Substitutions in a minibinder against a Neoehrlichia frataxin-like domain

The binder covers a face of the Neoehrlichia frataxin-like domain protein built mainly from β-strands, where aromatic and aliphatic side chains lie among serines and charged residues. The binder, 88 residues long, lays its first helix across this sheet and adds a few contacts from loops. All structures and binding effects described here are computed, not measured.

Target: MVKSLSISQFQNLACESLNSLLFLIENADYNNVLECDSYEGLIKIASEKNEYVISKHDFSMQIWVSSPLSGSVRFSYDSDLKIWCNEAGCNLVEFIKKEMHLLFNIVI

Starting design: SKEEERKRNFKLIEIYVKASVEVLFDTGDEEYKDSFGVAYSSDAVYVYMPKVPEGFVEALKNYPNVEVIEEKEGDFTKITIRAKEANQ

In silico complex, binder last:
Amino acid sequence: MVKSLSISQFQNLACESLNSLLFLIENADYNNVLECDSYEGLIKIASEKNEYVISKHDFSMQIWVSSPLSGSVRFSYDSDLKIWCNEAGCNLVEFIKKEMHLLFNIVI
Amino acid sequence: SKEEERKRNFKLIEIYVKASVEVLFDTGDEEYKDSFGVAYSSDAVYVYMPKVPEGFVEALKNYPNVEVIEEKEGDFTKITIRAKEANQ
């Protein structure tokens, strides 16, 4: 039996998750190689040659990532595991941690 | 300053729109992958889509300080996202 979120639950979870993710990235960027910015459910993470966009999308109740490494990836909330998962079964936070390390040598 | 913040916020909305269209093109249903266009001016983003996802325009209208206009143009819908001018 699959539990689904309400739109209000999605909005709260997505905003909390995006804010937490931004906080983790900013605090791990000791060498200040990233320019991070946010606005109303959107995060931009940029360096001189690379740009990530991470955003919530109410109509699909997903978080979307535009990655210079992986391209377009969508994450849906798994209420049982309490994580955001993509189709490959990857957790959003683990996905971002891996790519921040690979592209920027940043350890979260 | 407030003007710099408004410009920054609108640039982030442009980025959101561009990224959203790219994700739809890359991973969406075939009907989103048909011909579409994105164009820019100094104060607006224009999106031409054959099909607009339910709630897409509503999400854009939730951003403060933008005006969103949805118009049908032939077989496409044109969505204009324009920065609101500061009141005089």

Every substitution is in the binder. Each design is made from, and compared with, the best one so far, called the working design.

Design 1. A19F with T27Q is a probable impairment to binding. In the first helix, A19 rests on target V53, while T27 lies against target S72 and hydrogen-bonds to target R74. The variant cannot be placed reliably on the target. The phenyl ring may fit poorly, or the longer glutamine may lose the hydrogen bond. The starting design is retained.

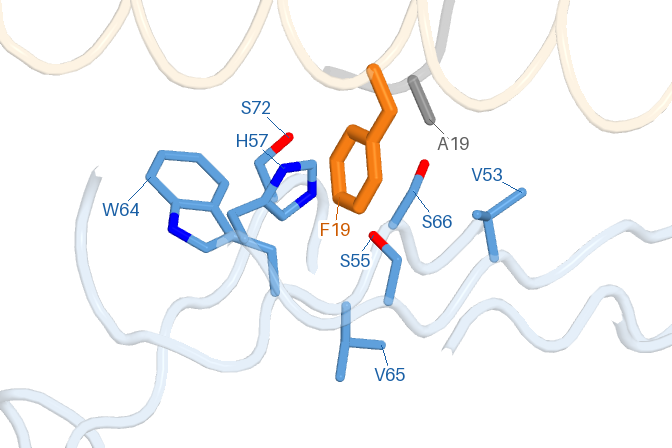
A19F near target V53, S55 and W64, with the old side chain gray, the new one orange and target residues blue, as in all close-ups. Dashes in these pictures mark polar contacts in a single prediction; the text goes by what most predictions agree on, which may be fewer bonds.

Design 2. Incorporating A19H and N87S is predicted to boost affinity. Where alanine reached only target V53, H19 also contacts W64, V65 and S66, and hydrogen-bonds to S55, S66 and the W64 backbone. Imidazole offers both a flat packing surface and polar nitrogens, which suits a site lined with serines. Binder Y63 loses a hydrogen bond to the target E40 backbone. Loop position 87 makes no lasting contact, so histidine is the likelier cause. This becomes the working design.

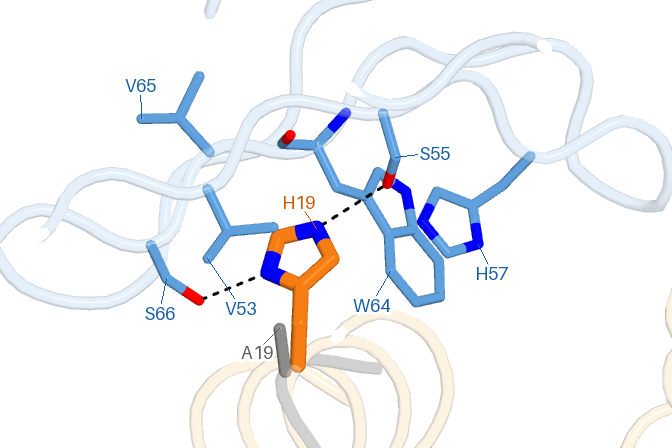
A19H among target V53, S55, W64, V65 and S66.

Design 3. With Y16F and P64A, the modelled interaction is severely undermined. Y16, in the first helix, lies against target L42, S55 and H57, and loop residue P64 against target Y39 and E40. No dependable binding mode remains. The tyrosine hydroxyl may suit its polar neighbors, or proline may hold the loop in shape, but the two effects cannot be separated.

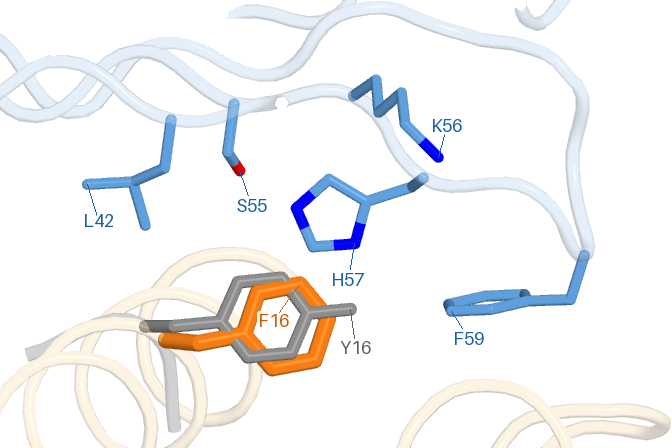
Y16F beside target L42, S55 and H57.

Design 4. Next to the working design, the L12D/Y63F variant is predicted to bind far worse. Helix residue L12 spans target D37, Y39 and L42, whereas aspartate keeps only Y39 and brings a negative charge near D37. In the loop, F63 loses target Y39 and only grazes E40. Binder N9 and P64 also leave Y39, suggesting that this end of the interface loosens.

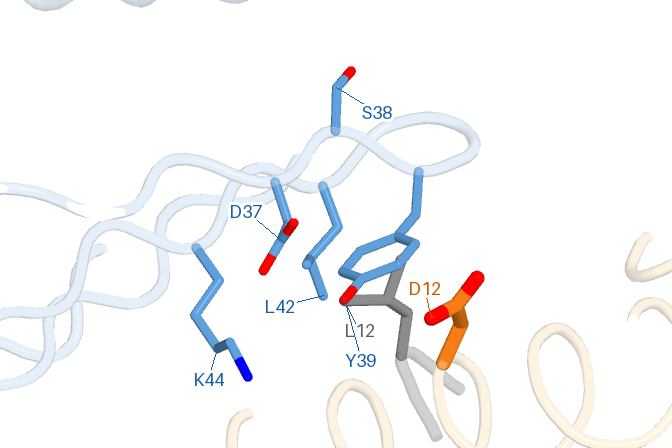
L12D near target D37, Y39 and L42.

Design 5. N9S with D26S pushes predicted binding downward. Both lie in the first helix. S9 still touches target Y39, and S26 keeps the hydrogen bond to target S72 but loses the packing that aspartate supplied. The smaller side chains may simply cover less surface, although so modest a change in contacts explains the result only partly.

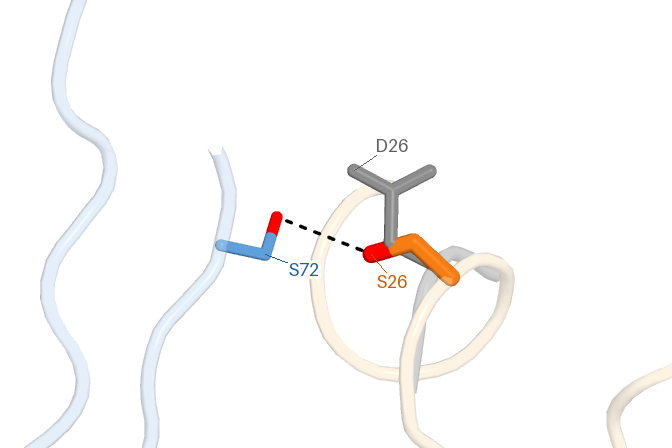
D26S beside target S72.

Design 6. T27E with F56L amounts to a large downgrade in computed binding. T27 contacts target S72 and R74, and F56, in the second helix, rests on target F59. Glutamate might be expected to pair with R74, yet the model finds no convincing complex. Either the loss of the compact threonine or that of the aromatic contact could be responsible.

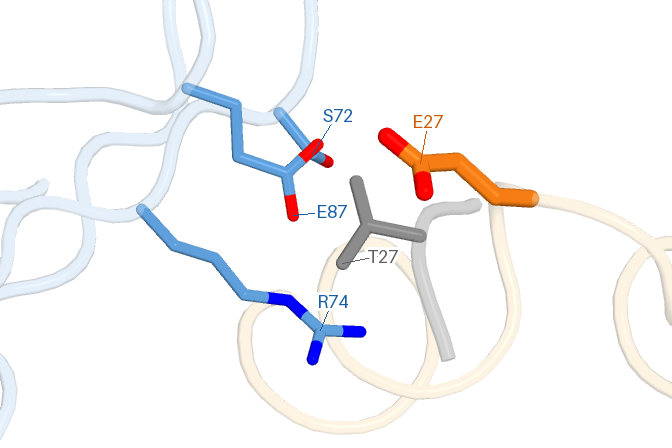
T27E with target S72, R74 and E87.

Design 7. I13A with T27E is a probable impairment, and a large one. Alanine shortens a helix side chain that leans on target Y39, and the binder's position again becomes uncertain. Designs 1, 6 and 7 all put a longer side chain at position 27 and all lose a defined pose. This suggests that threonine fits best beside target S72 and R74, although each carries a second substitution.

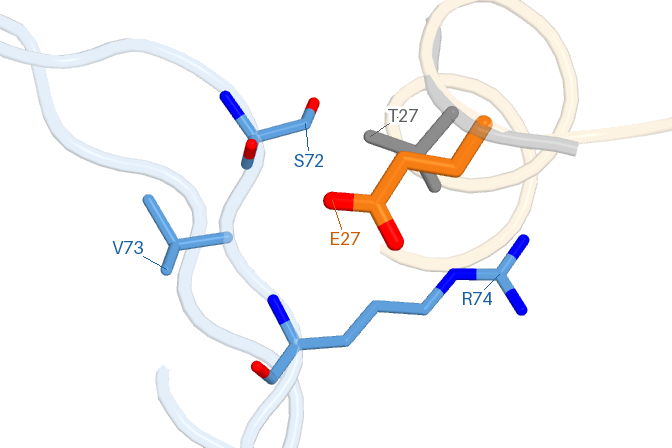
T27E, overlaid on the working design's pose, near target S72, V73 and R74.

Design 8. Incorporating Y16S and V23F is expected to reduce affinity sharply. Serine removes the ring that covers target L42, S55 and H57, while phenylalanine adds bulk where helix residue V23 meets target W64 and S72. No reliable complex emerges. A cavity at one site and crowding at the other are both plausible.

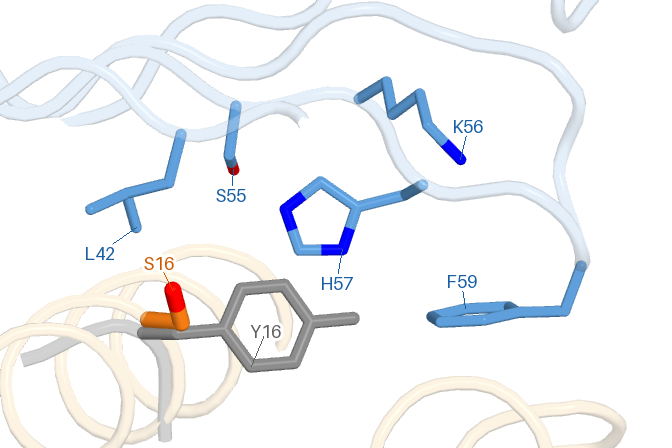
Y16S, overlaid on the working design's pose, near target L42, S55 and H57.

Design 9. Owing to E22K, the predicted interaction is reinforced. E22, in the first helix, only brushes target S66 and S72, whereas K22 hydrogen-bonds to S72. Lysine's long, flexible side chain probably brings a donor within reach of the serine. As the only substitution, it accounts for the gain, and it joins the working design.

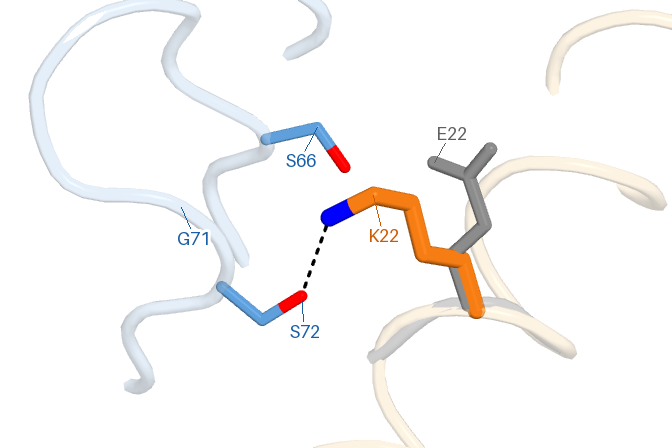
E22K near target S66, G71 and S72.

Design 10. Compared with the working design, the Y40P/E85K variant binds better in the model. Binder position 40 lies in the first strand and position 85 in a loop, and neither makes sustained contact with the target before or after. The contacts do not explain the gain, which might reflect the binder's fold or overall charge. Both substitutions are carried forward.

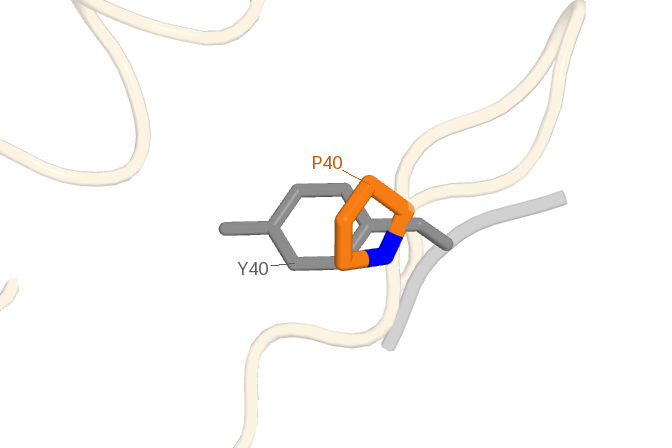
Y40P, with no target residue close enough to be drawn.

Design 11. L12K with T77I moves predicted binding downward. K12 keeps target Y39 and hydrogen-bonds to the E40 backbone, but gives up D37 and L42. Binder R8 loses its salt bridge to D37, and binder N9 and I13 leave Y39, although R8 and I15 gain packing. Strand position 77 is away from the interface, so the likelier cause is a new polar contact failing to replace leucine's fit.

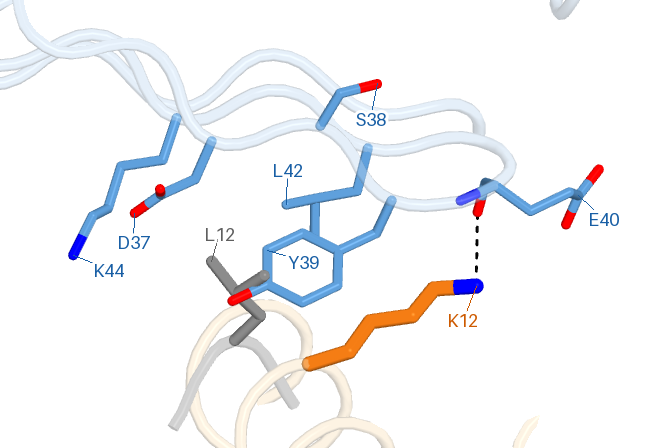
L12K among target D37, Y39, E40 and L42.

Design 12. L12H with P53F represents a major downgrade to modelled binding. Histidine puts a polar ring where leucine meets target D37, Y39 and L42, and phenylalanine replaces the loop proline resting on target F59. The complex is too uncertain to assign new contacts. The result agrees with a preference for leucine at position 12, but an altered loop could also contribute.

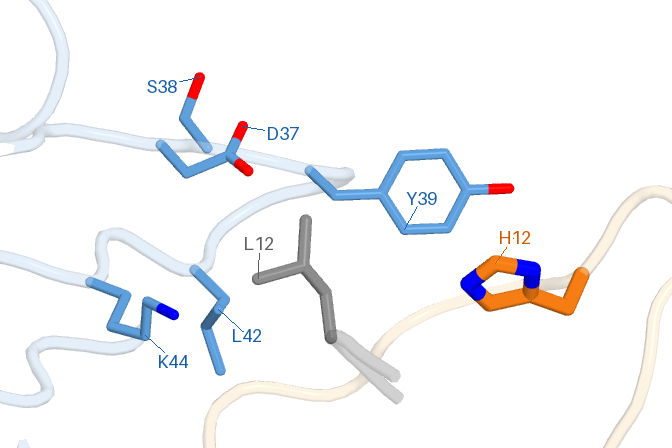
L12H, overlaid on the working design's pose, near target D37, Y39 and L42.

Design 13. R8K with I13G is a probable and substantial impairment. Lysine keeps the positive charge but scarcely reaches target D37, with which arginine formed a salt bridge. Glycine abandons target Y39 and may also destabilize the helix. Binder N9 and L12 lose contacts while binder V23 and T27 gain them with target R74, as though the helix had tilted.

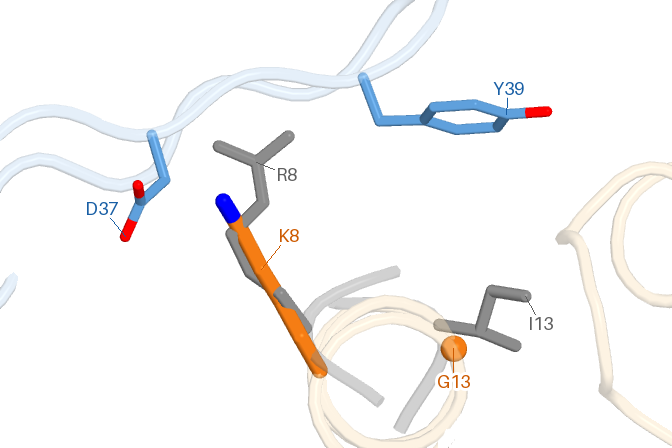
R8K and I13G beside target D37 and Y39.

Design 14. Incorporating H19A and K22F is predicted to reduce affinity greatly. A19 again touches only target V53, forfeiting histidine's wider packing and hydrogen bonds. F22 cannot hydrogen-bond to target S72 and merely skims it and S66. The contacts gained in designs 2 and 9 vanish together, supporting the inference that this serine-rich patch favors polar partners.

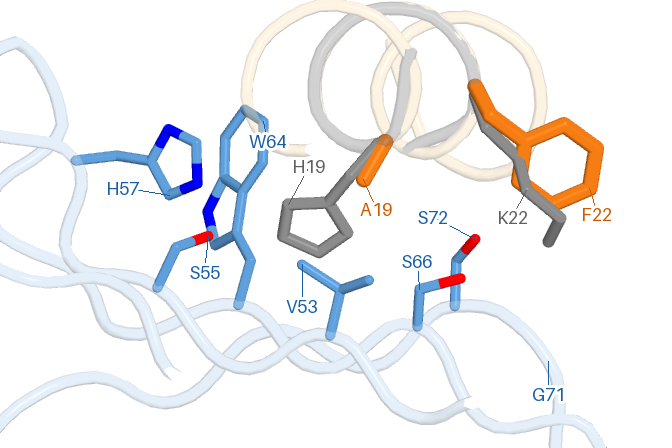
H19A and K22F near target V53, S55, W64, S66 and S72.

Design 15. With R8E and L24I, the computed interaction is strongly undermined. E8 no longer engages target D37, as expected of like charges, while I24 preserves the helix's contact with target W64. Binder N9 and I13 leave target Y39, and L12 leaves D37. New contacts elsewhere, including a hydrogen bond from binder Y16 to target H57, do not compensate. Charge reversal is the more likely cause.

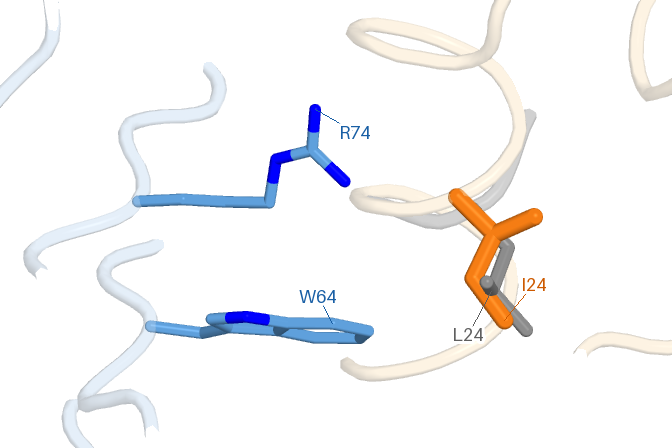
L24I beside target W64 and R74.

Design 16. Against the working design, the L12F/E54A variant is expected to bind worse. F12 retains target Y39 and L42 but loses D37, and loop position 54 only grazes target F59 in either form. Binder I13, I15 and Y16 each lose a contact, although the last two gain others. The ring appears to shift its neighbors, suggesting that shape matters at position 12 as well as hydrophobicity.

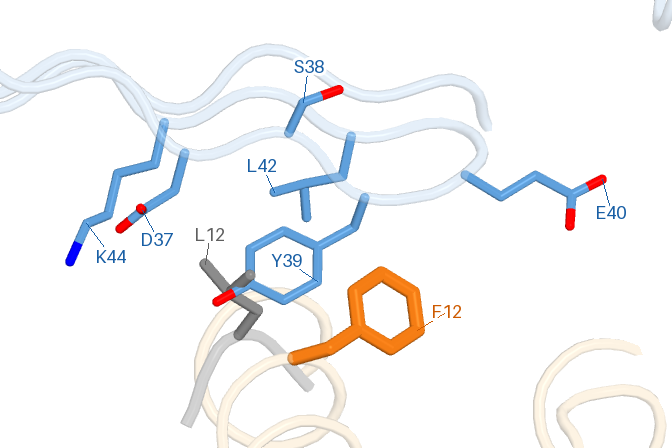
L12F among target D37, Y39 and L42.

Design 17. L12F with V23K drives predicted binding steeply downward. Besides replacing the leucine on target D37, Y39 and L42, it puts a charge where valine meets target W64 and S72. No credible pose is found. Because design 16 retains a pose with F12, suspicion falls on the lysine.

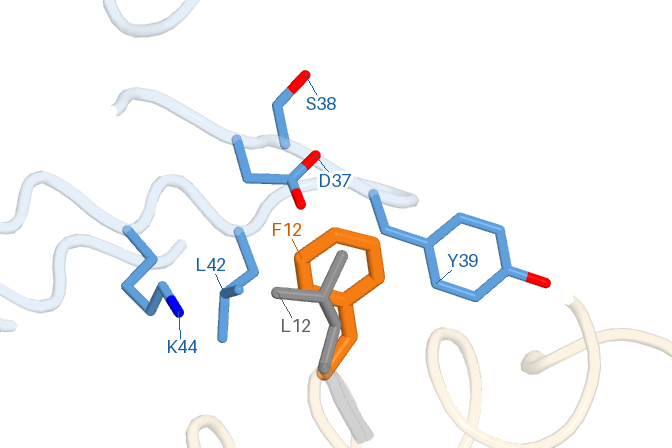
L12F, overlaid on the working design's pose, near target D37, Y39 and L42.

Design 18. V23K alone is a large downgrade to predicted binding. Valine's snug contact with target W64 and S72 gives way to an unresolved complex, so this substitution is enough to explain design 17. A long, charged side chain is probably hard to bury here, and nearby target R74 may repel it.

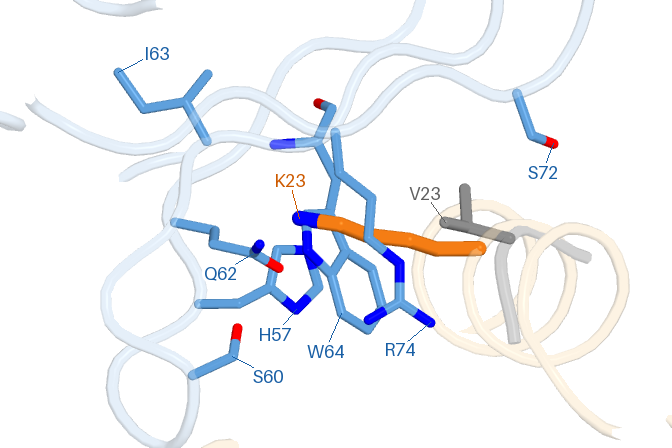
V23K, overlaid on the working design's pose, near target W64, S72 and R74.

The best overall is design 10, carrying A19H, E22K, Y40P, E85K and N87S. It is predicted to bind far better than the starting design, and its interface is modelled with confidence.

Final design: SKEEERKRNFKLIEIYVKHSVKVLFDTGDEEYKDSFGVAPSSDAVYVYMPKVPEGFVEALKNYPNVEVIEEKEGDFTKITIRAKKASQ

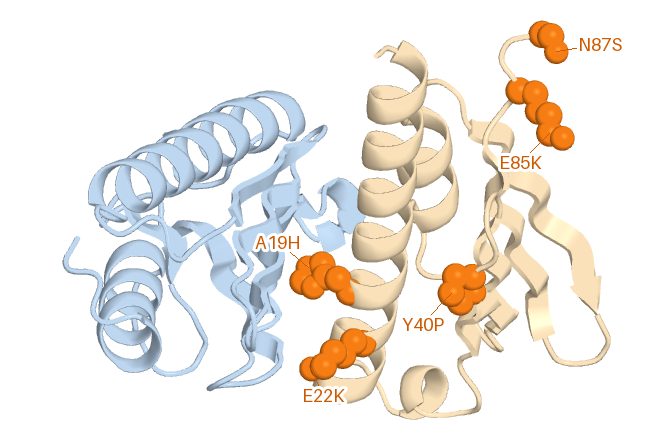
The final complex, with the target pale blue, the binder pale orange and side chains that differ from the start as orange spheres.

The predictions favor a helix matched closely to the target's sheet. At one end, they favor arginine at binder position 8 for target D37, leucine at 12 against Y39 and L42, and isoleucine at 13 on Y39. In the middle, they favor tyrosine at 16 over target L42, S55 and H57, and histidine at 19 to pack and hydrogen-bond between S55, W64 and S66. At the far end, they favor a compact nonpolar residue at 23 against target W64, lysine at 22 and aspartate at 26 for S72, and threonine at 27 for R74. Binder loop residues P53, Y63 and P64 add contacts with target F59, Y39 and E40.

The predictions disfavor a negative charge at binder position 8, charged or ring-bearing replacements at 12, trimming of 13, 16 or 19, lysine or added bulk at 23, and longer side chains at 27. Only the preferences for lysine at 22 and against it at 23 rest on single substitutions; the others are inferred from pairs.